Shaping a nanobody to a YlxR domain-containing protein

How can a binder grip a surface crowded with charges? On this YlxR domain-containing protein from Eubacteriaceae, the site mixes acids and lysines with a few aromatic rings, spread over strands, loops and helix. A binder must cover the greasy parts while leaving the polar groups with partners or access to water. All structures and binding outcomes here are computer predictions, not measurements.

Target sequence: MKKTPLRTCIVCREKKEKRKLIRIVRDKENQTVFFDKTGKANGRGAYICGSDKCIEALGNVKMINNILNVNVKKEDMENVKEDIKKYLKEEVLN

Starting nanobody: EVQLVESGGGVVQPGGSLRLSCVASRIDDEIDTVAWYRQTPGNQRDWLATISFYGTTRYADSVKGRFTVSRDNAKNTVYLQMNSLRPEDTALYYCRDLAFGYWGQGTLVTVSS

The two are predicted to dock like this:
């Protein structure tokens, strides 16, 4: 009964439990993407591993724009990466 | 569902400044990623700025350099500091939590001589 759904990391393509992945969500209205800290934000999203390699790949705006059907800029994705890194640092220390 | 309440609007002269506030209507609702918008009659809402829970910000080109979004997580409050105001900034201003937010009534900013 407690089966956790699996999701595929958009970078490394590995399937992992949803709760072990990081979700980013599009804001179609503003043509941008944000880190979904709770995992419950409304909208189209994508999942990424918490590894440094997969997080750094989020700088590939062309890939993100294609997957989420948005038009983000590089600055936007650098902000998302920064938020994720701060989140993961907090999670390790706790 | 998180309902946010805007305040701080008013009448100012061109070149003036205002600071808008954005708080949750319920005291125990924690705000997350917040965006500011404005709307003039007959037009769609225009996005202005976004601030993440961790303080990263984005601005529309039309307000970059004049508006600053900030937050005080201890007070569960987000602010929009508007400087060098112009008549075209006259609008109804809204904040919204991007994850679960609804539109509020907004706060009116009028810039006129």
């Amino acid at each position: 009964m407690k089966k956790t759904p699996l999701r595929t990391c958009i970078v490394c393509r590995e399937k992992k439990e949803k709760r072990k992945l990081i979700r980013i969500v599009r804001d179609k209205e503003n043509q941008t993407v944000f880190f979904d800290k709770t995992g419950k934000a409304n909208g189209r999203g994508a999942y990424i591993c918490g590894s440094d390699k997969c997080i750094e790949a989020l700088g590939n705006v062309k890939m993100i724009n294609n997957i989420l059907n948005v038009n983000v800029k590089k600055e936007d994705m650098e902000n998302v990466k920064e938020d994720i890194k701060k989140y993961l640092k907090e999670e390790v220390l706790n | 569902e998180v309902q946010l309440v805007e305040s701080g609007g008013g009448v100012v002269q061109p070149g003036g400044s205002l600071r808008l506030s954005c708080v949750a209507s319920r005291i125990d609702d924690e705000i997350d990623t917040v965006a500011w918008y404005r709307q003039t009659p007959g037009n769609q809402r225009d996005w202005l700025a976004t601030i993440s829970f961790y303080g990263t910000t984005r601005y529309a080109d039309s307000v970059k350099g004049r508006f600053t979004v900030s937050r005080d997580n201890a007070k569960n409050t987000v602010y929009l500091q508007m400087n060098s105001l112009r008549p075209e900034d006259t609008a109804l201003y809204y904040c919204r939590d991007l994850a679960f937010g609804y539109w509020g009534q907004g706060t009116l900013v009028t810039v006129s001589s």

Residues are numbered sequentially along each chain, not by an antibody scheme. CDR1, CDR2 and CDR3 are the nanobody's binding loops. Every swap is in the binder, and each variant is compared with the parent, the best design so far.

1. What does D32Q, trading an acid for an amide in CDR1, do? Predicted binding is greatly improved. The binder's Asp32 only grazes target Lys37 and Thr38, whereas Gln32 rests against Thr38, and binder Phe100 now reaches that threonine too. The longer, neutral side chain probably fits this loop at less cost than a charge. This variant becomes the parent.

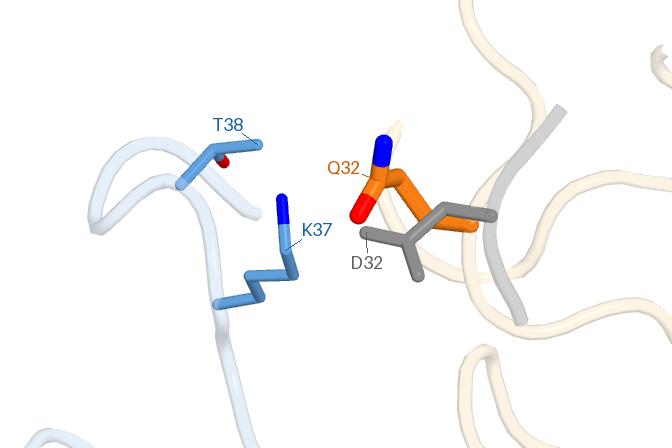
D32Q beside target Lys37 and Thr38, with the old side chain in gray, the new one in orange and target residues in blue. The close-ups each come from a single predicted structure, whose polar contacts are dashed; the text goes by what most predictions agree on, which may be fewer bonds.

2. How do T33W in CDR1 and F53I in CDR2 fare together? They are predicted to be harmless, with no clear gain. Trp33 extends threonine's contact with target Phe34 to Val25, Asp36 and Ala41, while Ile53 keeps the contact with Lys37. Binder Asp29 gains a salt bridge to target Lys40, but binder Phe100 leaves Thr38. More contact need not mean a better design, and the parent stays.

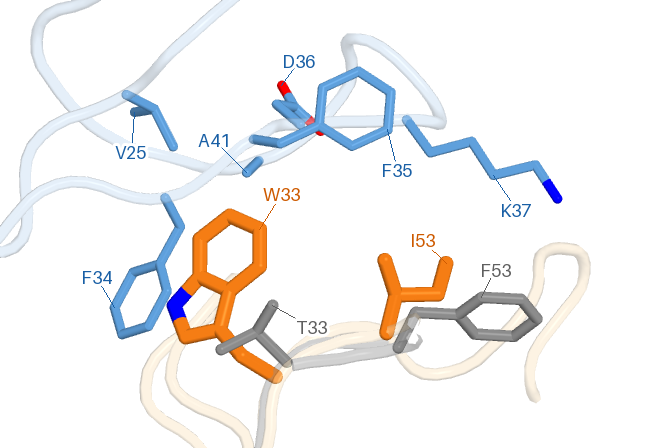
T33W and F53I with target Val25, Phe34, Asp36, Lys37 and Ala41.

3. What follows from Y54M in CDR2 with A99S in CDR3? The pair is predicted to weaken binding sharply. Met54 still lies against the target's helix but loses tyrosine's contacts with Phe35 and Lys37 and its hydrogen bonds to Lys86 and Glu90. Ser99 preserves alanine's contacts with target Ala41 and Asn42, so suspicion falls on position 54, though the swaps are not separated.

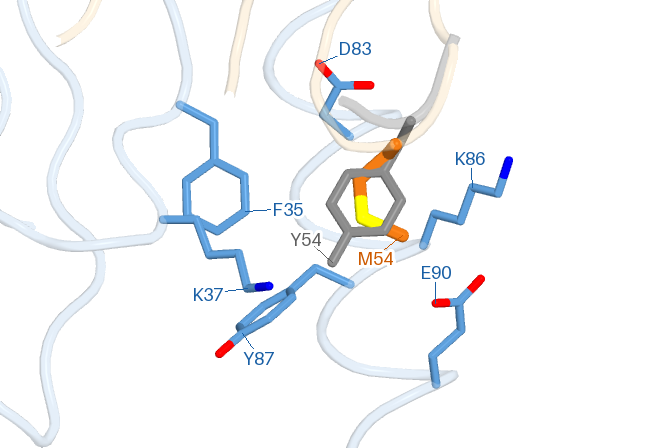
Y54M with target Phe35, Lys37, Asp83, Lys86, Tyr87 and Glu90.

4. What about S52G in CDR2 with F100H in CDR3? These swaps are expected to hurt badly. Glycine lacks the hydroxyl that Ser52 offers target Asp83, although the neighbouring binder backbone picks up hydrogen bonds to that acid. His100 gives up phenylalanine's packing against target Thr38, Lys40 and Ala41 and merely brushes Asn42. Either loss could be responsible.

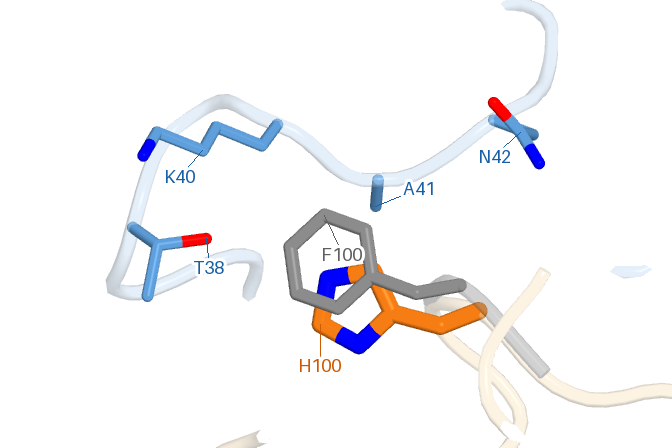
F100H with target Thr38, Lys40, Ala41 and Asn42.

5. How does a variant with T33N, R58K and G101D, one swap in each CDR, compare? It is predicted to strengthen binding. Asn33 meets target Phe34 as threonine does, and Lys58 keeps the salt bridge to Asp76 with less packing than arginine. Asp101, like glycine, makes no lasting contact. Binder Arg96 gains a salt bridge to target Asp27 and packs against Glu29, which may explain the benefit. No single swap can take the credit, and all three pass into the new parent.

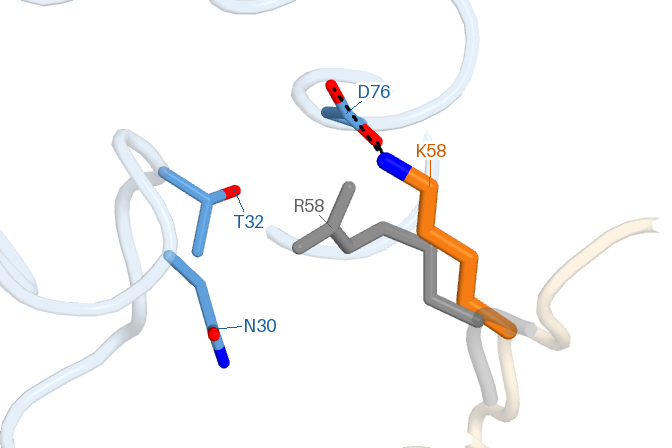
R58K with target Asn30, Thr32 and Asp76.

6. What happens with S52M and Y54W in CDR2, plus R96P in CDR3? Predicted binding is severely reduced, and the binder has no reliable placement on the target. The swaps remove the hydroxyls facing target Asp83 and Glu90, along with the charge that pairs with Asp27. Proline may also distort the loop, but the causes cannot be untangled.

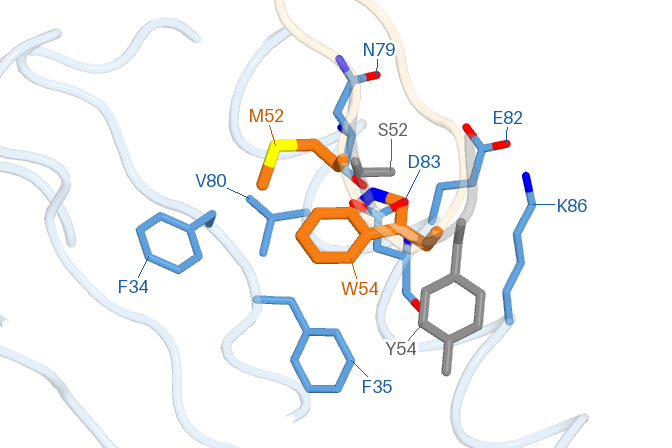
Y54W and S52M, laid onto the parent's pose, with target Phe34, Phe35, Asn79, Asp83 and Lys86.

7. Does F53Y, adding a hydroxyl in CDR2, matter? Predicted binding is essentially unchanged. Either ring lies against target Lys37, and the hydroxyl finds no new partner there. The parent keeps Phe53.

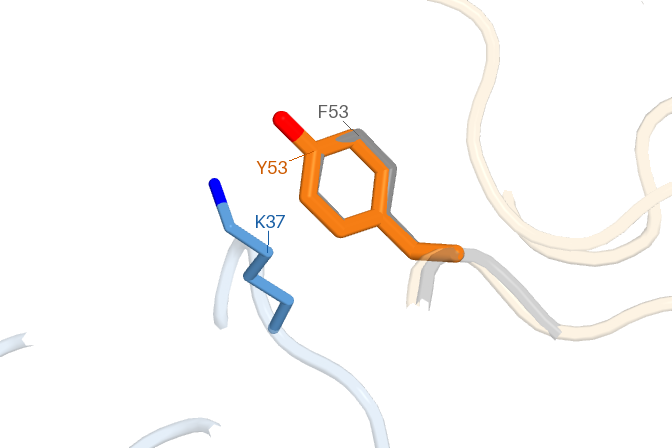
F53Y beside target Lys37.

8. What comes of combining N33L, S52N and Y54W across CDR1 and CDR2? The combination is predicted to be very harmful, and no dependable complex emerges. Leucine replaces the amide beside target Phe34, while larger residues replace both the serine at Asp83 and the tyrosine against the helix. Crowding in CDR2 is plausible, but there is no trustworthy structure to confirm it.

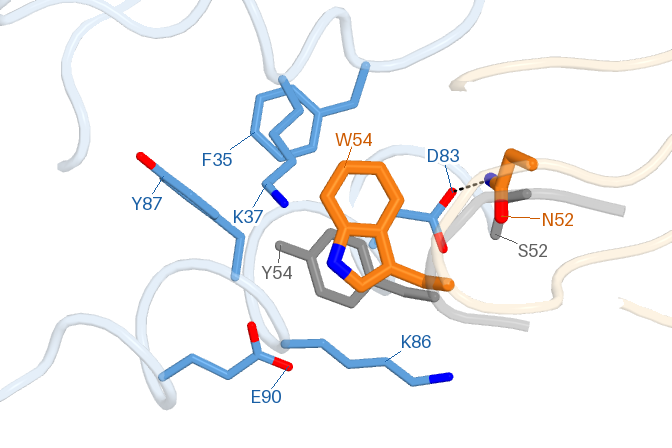
Y54W and S52N with target Phe35, Lys37, Asp83, Lys86, Tyr87 and Glu90.

9. How does CDR3 respond to L98W and F100L? Predicted binding is much reduced. Trp98 keeps leucine's contact with target Phe34 and adds Asp27, but Leu100 lets go of Thr38 and Lys40. Between them, binder Ala99 loses its packing on target Ala41 and its backbone hydrogen bond to Asn42. One or both swaps appear to unseat this stretch of CDR3.

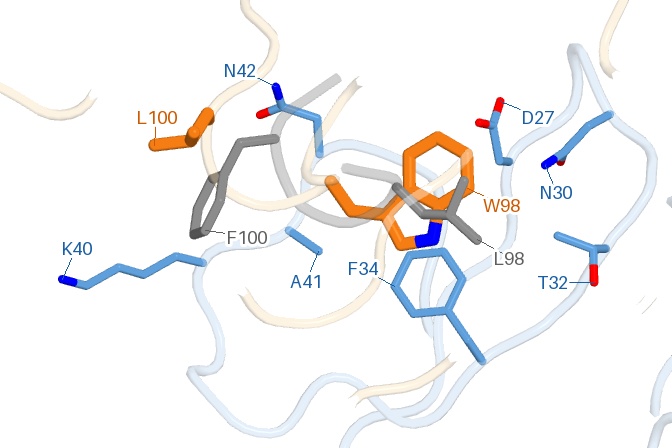
L98W and F100L with target Asp27, Phe34, Lys40, Ala41 and Asn42.

10. What is the effect of T56S in CDR2 with R96F in CDR3? Together they are expected to hurt a great deal. Ser56 keeps the hydrogen bond to target Asp83 but, a methyl group short, no longer packs against it or Glu82. Binder Thr57 also loses its backbone hydrogen bond to target Asn79. Phe96 abandons arginine's contacts with Asp27 and Glu29, as might be expected of a nonpolar ring facing acids. Both changes may contribute.

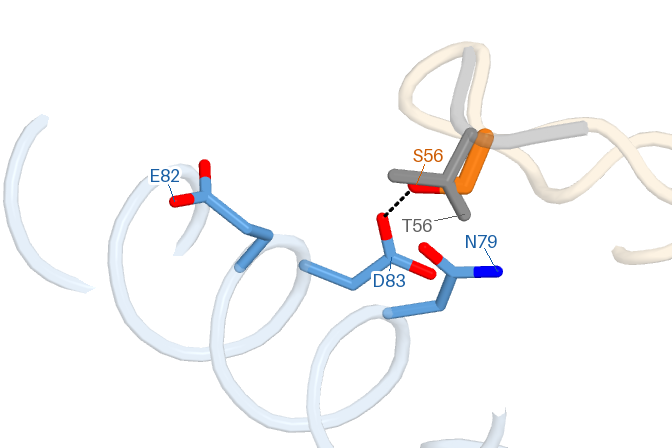
T56S with target Asn79, Glu82 and Asp83.

11. Where do Q32D and N33G leave CDR1? They are predicted to weaken binding greatly. Asp32 again only skims target Lys37 and Thr38, and Gly33 loses the contact with Phe34. Binder Tyr54 and Thr56 shed some packing too. This agrees with the first variant's preference for glutamine, though glycine may add its own cost.

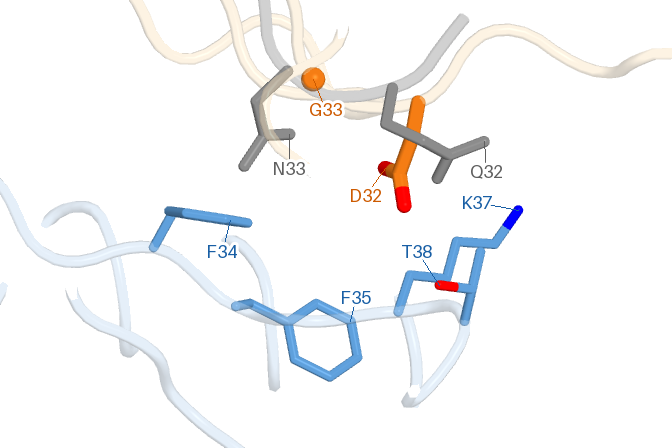
Q32D and N33G with target Phe34, Phe35, Lys37 and Thr38.

12. What does Y54H, a smaller ring in CDR2, do alone? Predicted binding is reduced. His54 retains the hydrogen bonds to target Lys86 and Glu90 and the packing on the helix, but no longer touches Phe35 or Lys37. Tyrosine's value therefore seems to lie partly in spanning the gap from the helix to those two residues.

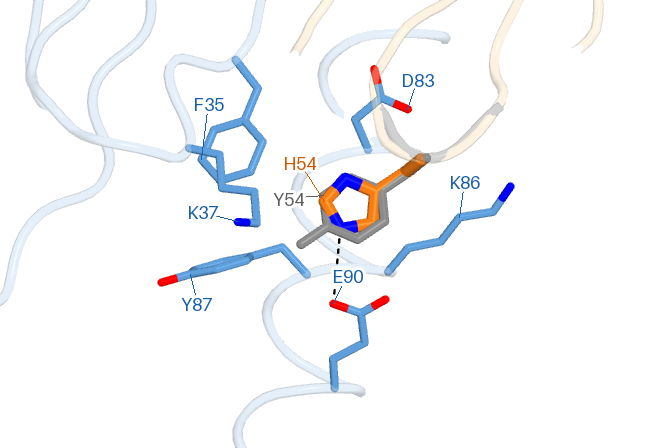
Y54H with target Phe35, Lys37, Asp83, Lys86, Tyr87 and Glu90.

13. And Y54E, an acid at the same position? It is predicted to be highly harmful, leaving no credible binding arrangement. Glutamate removes the ring and would put a negative charge near target Asp83 and Glu90. Lost packing and repulsion probably outweigh any attraction to the nearby lysines.

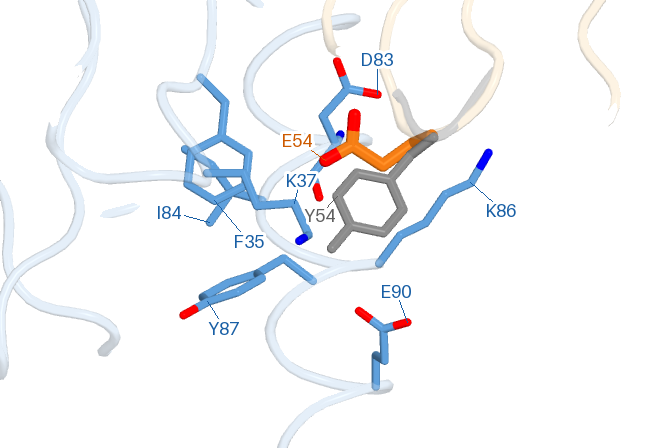
Y54E, laid onto the parent's pose, with target Phe35, Lys37, Asp83, Lys86, Tyr87 and Glu90.

14. How do N33F, S52D and R96Y act together across the CDRs? Predicted binding is drastically reduced, and the binder's position becomes uncertain. In the parent's arrangement, Asp52 would face another acid, target Asp83, and Tyr96 could not form a salt bridge with Asp27. Phe33 adds bulk beside target Phe34, but the earlier Trp33 variant suggests there is room for that.

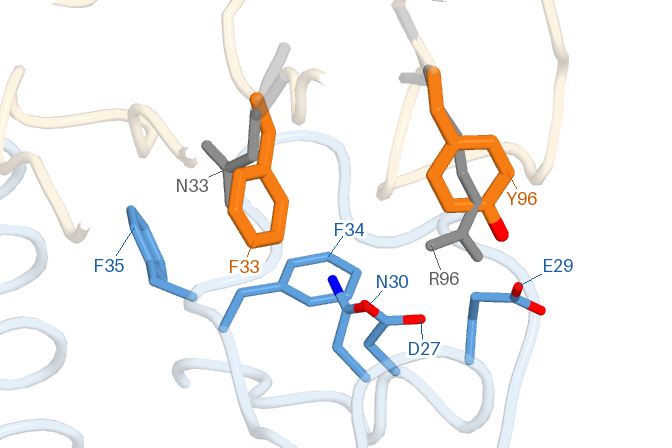
N33F and R96Y, laid onto the parent's pose, with target Asp27, Glu29, Asn30 and Phe34.

15. What does S52N do by itself in CDR2? It is expected to hurt severely, and again no reliable complex forms. Asparagine can donate hydrogen bonds, so the spot beside target Asp83 probably demands serine's size and geometry as well as its polarity. This swap alone could account for the eighth variant's outcome, leaving tryptophan at 54 unjudged.

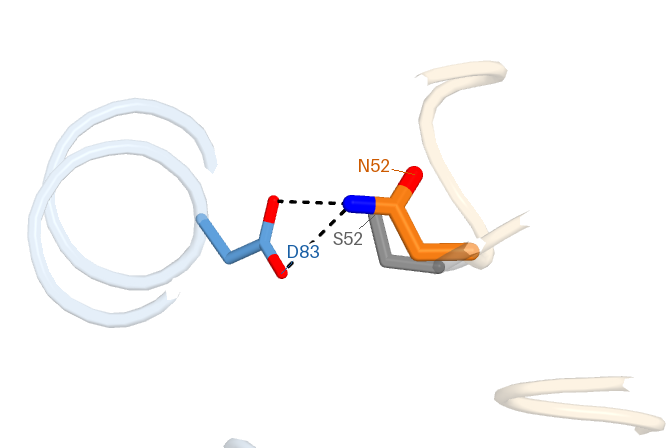
S52N beside target Asp83.

16. What results from I31L in CDR1 with G55N in CDR2? The pair is predicted to be helpful. Neither position touches the target consistently before or after, so the contacts do not explain the gain, though an effect on loop shape is possible. Both swaps are kept.

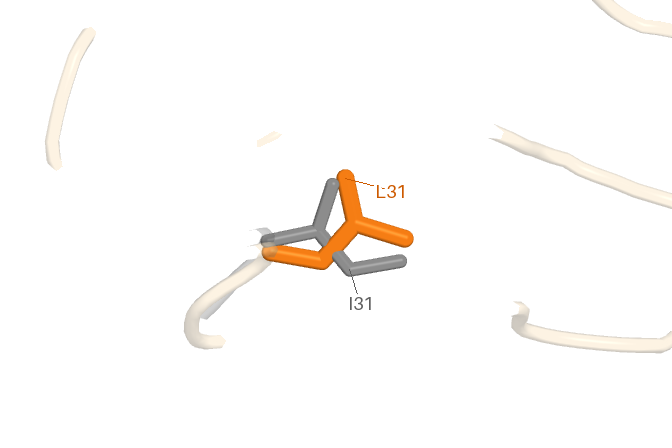
I31L, with no target residue close enough to be drawn.

This last variant is the best overall. It carries I31L, D32Q, T33N, G55N, R58K and G101D, and its predicted binding is greatly improved over the start, with a confidently modelled interface.

Final nanobody: EVQLVESGGGVVQPGGSLRLSCVASRIDDELQNVAWYRQTPGNQRDWLATISFYNTTKYADSVKGRFTVSRDNAKNTVYLQMNSLRPEDTALYYCRDLAFDYWGQGTLVTVSS

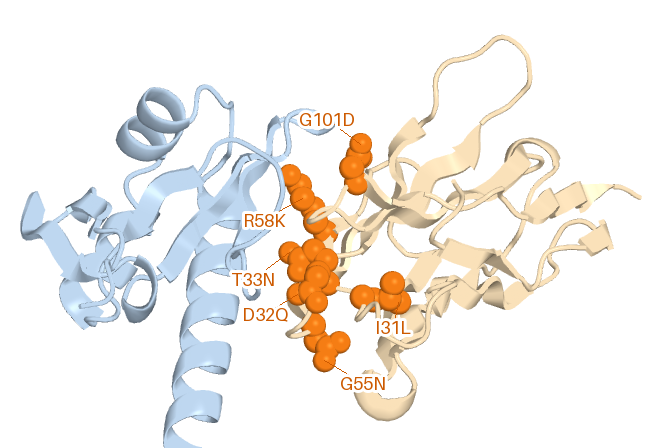
The final complex, with the target in pale blue, the binder in pale orange and side chains that differ from the start as orange spheres.

What does this target want from a binder? The predictions favor a closely fitted CDR2 along its helix. Binder Ser52 and Thr56 offer small hydroxyl-bearing side chains to target Asp83, and Tyr54 spans from the helix to Phe35 and Lys37. These two tested preferences, serine at 52 and tyrosine at 54, are the clearest, while the case for Thr56 rests on a combined swap. Position 53 is more forgiving.

In CDR1, the predictions favor neutral glutamine at 32 against target Thr38, and a side chain at 33 to meet Phe34. In CDR3, binder Leu98 covers that same ring, Ala99 bonds to the target's Asn42 backbone, and Phe100 lies against Thr38 and Lys40. Charges pair up around these contacts: binder Arg96 with target Asp27, Lys58 with Asp76, and Glu30 with Lys37. The binder's framework residues Tyr37 and Trp47 hold target Asn30.

The predictions argue against aspartate at 32, a larger residue at 52, and a smaller or acidic one at 54. Replacing Arg96 or Phe100 also looks risky, although those swaps only ever appear alongside others.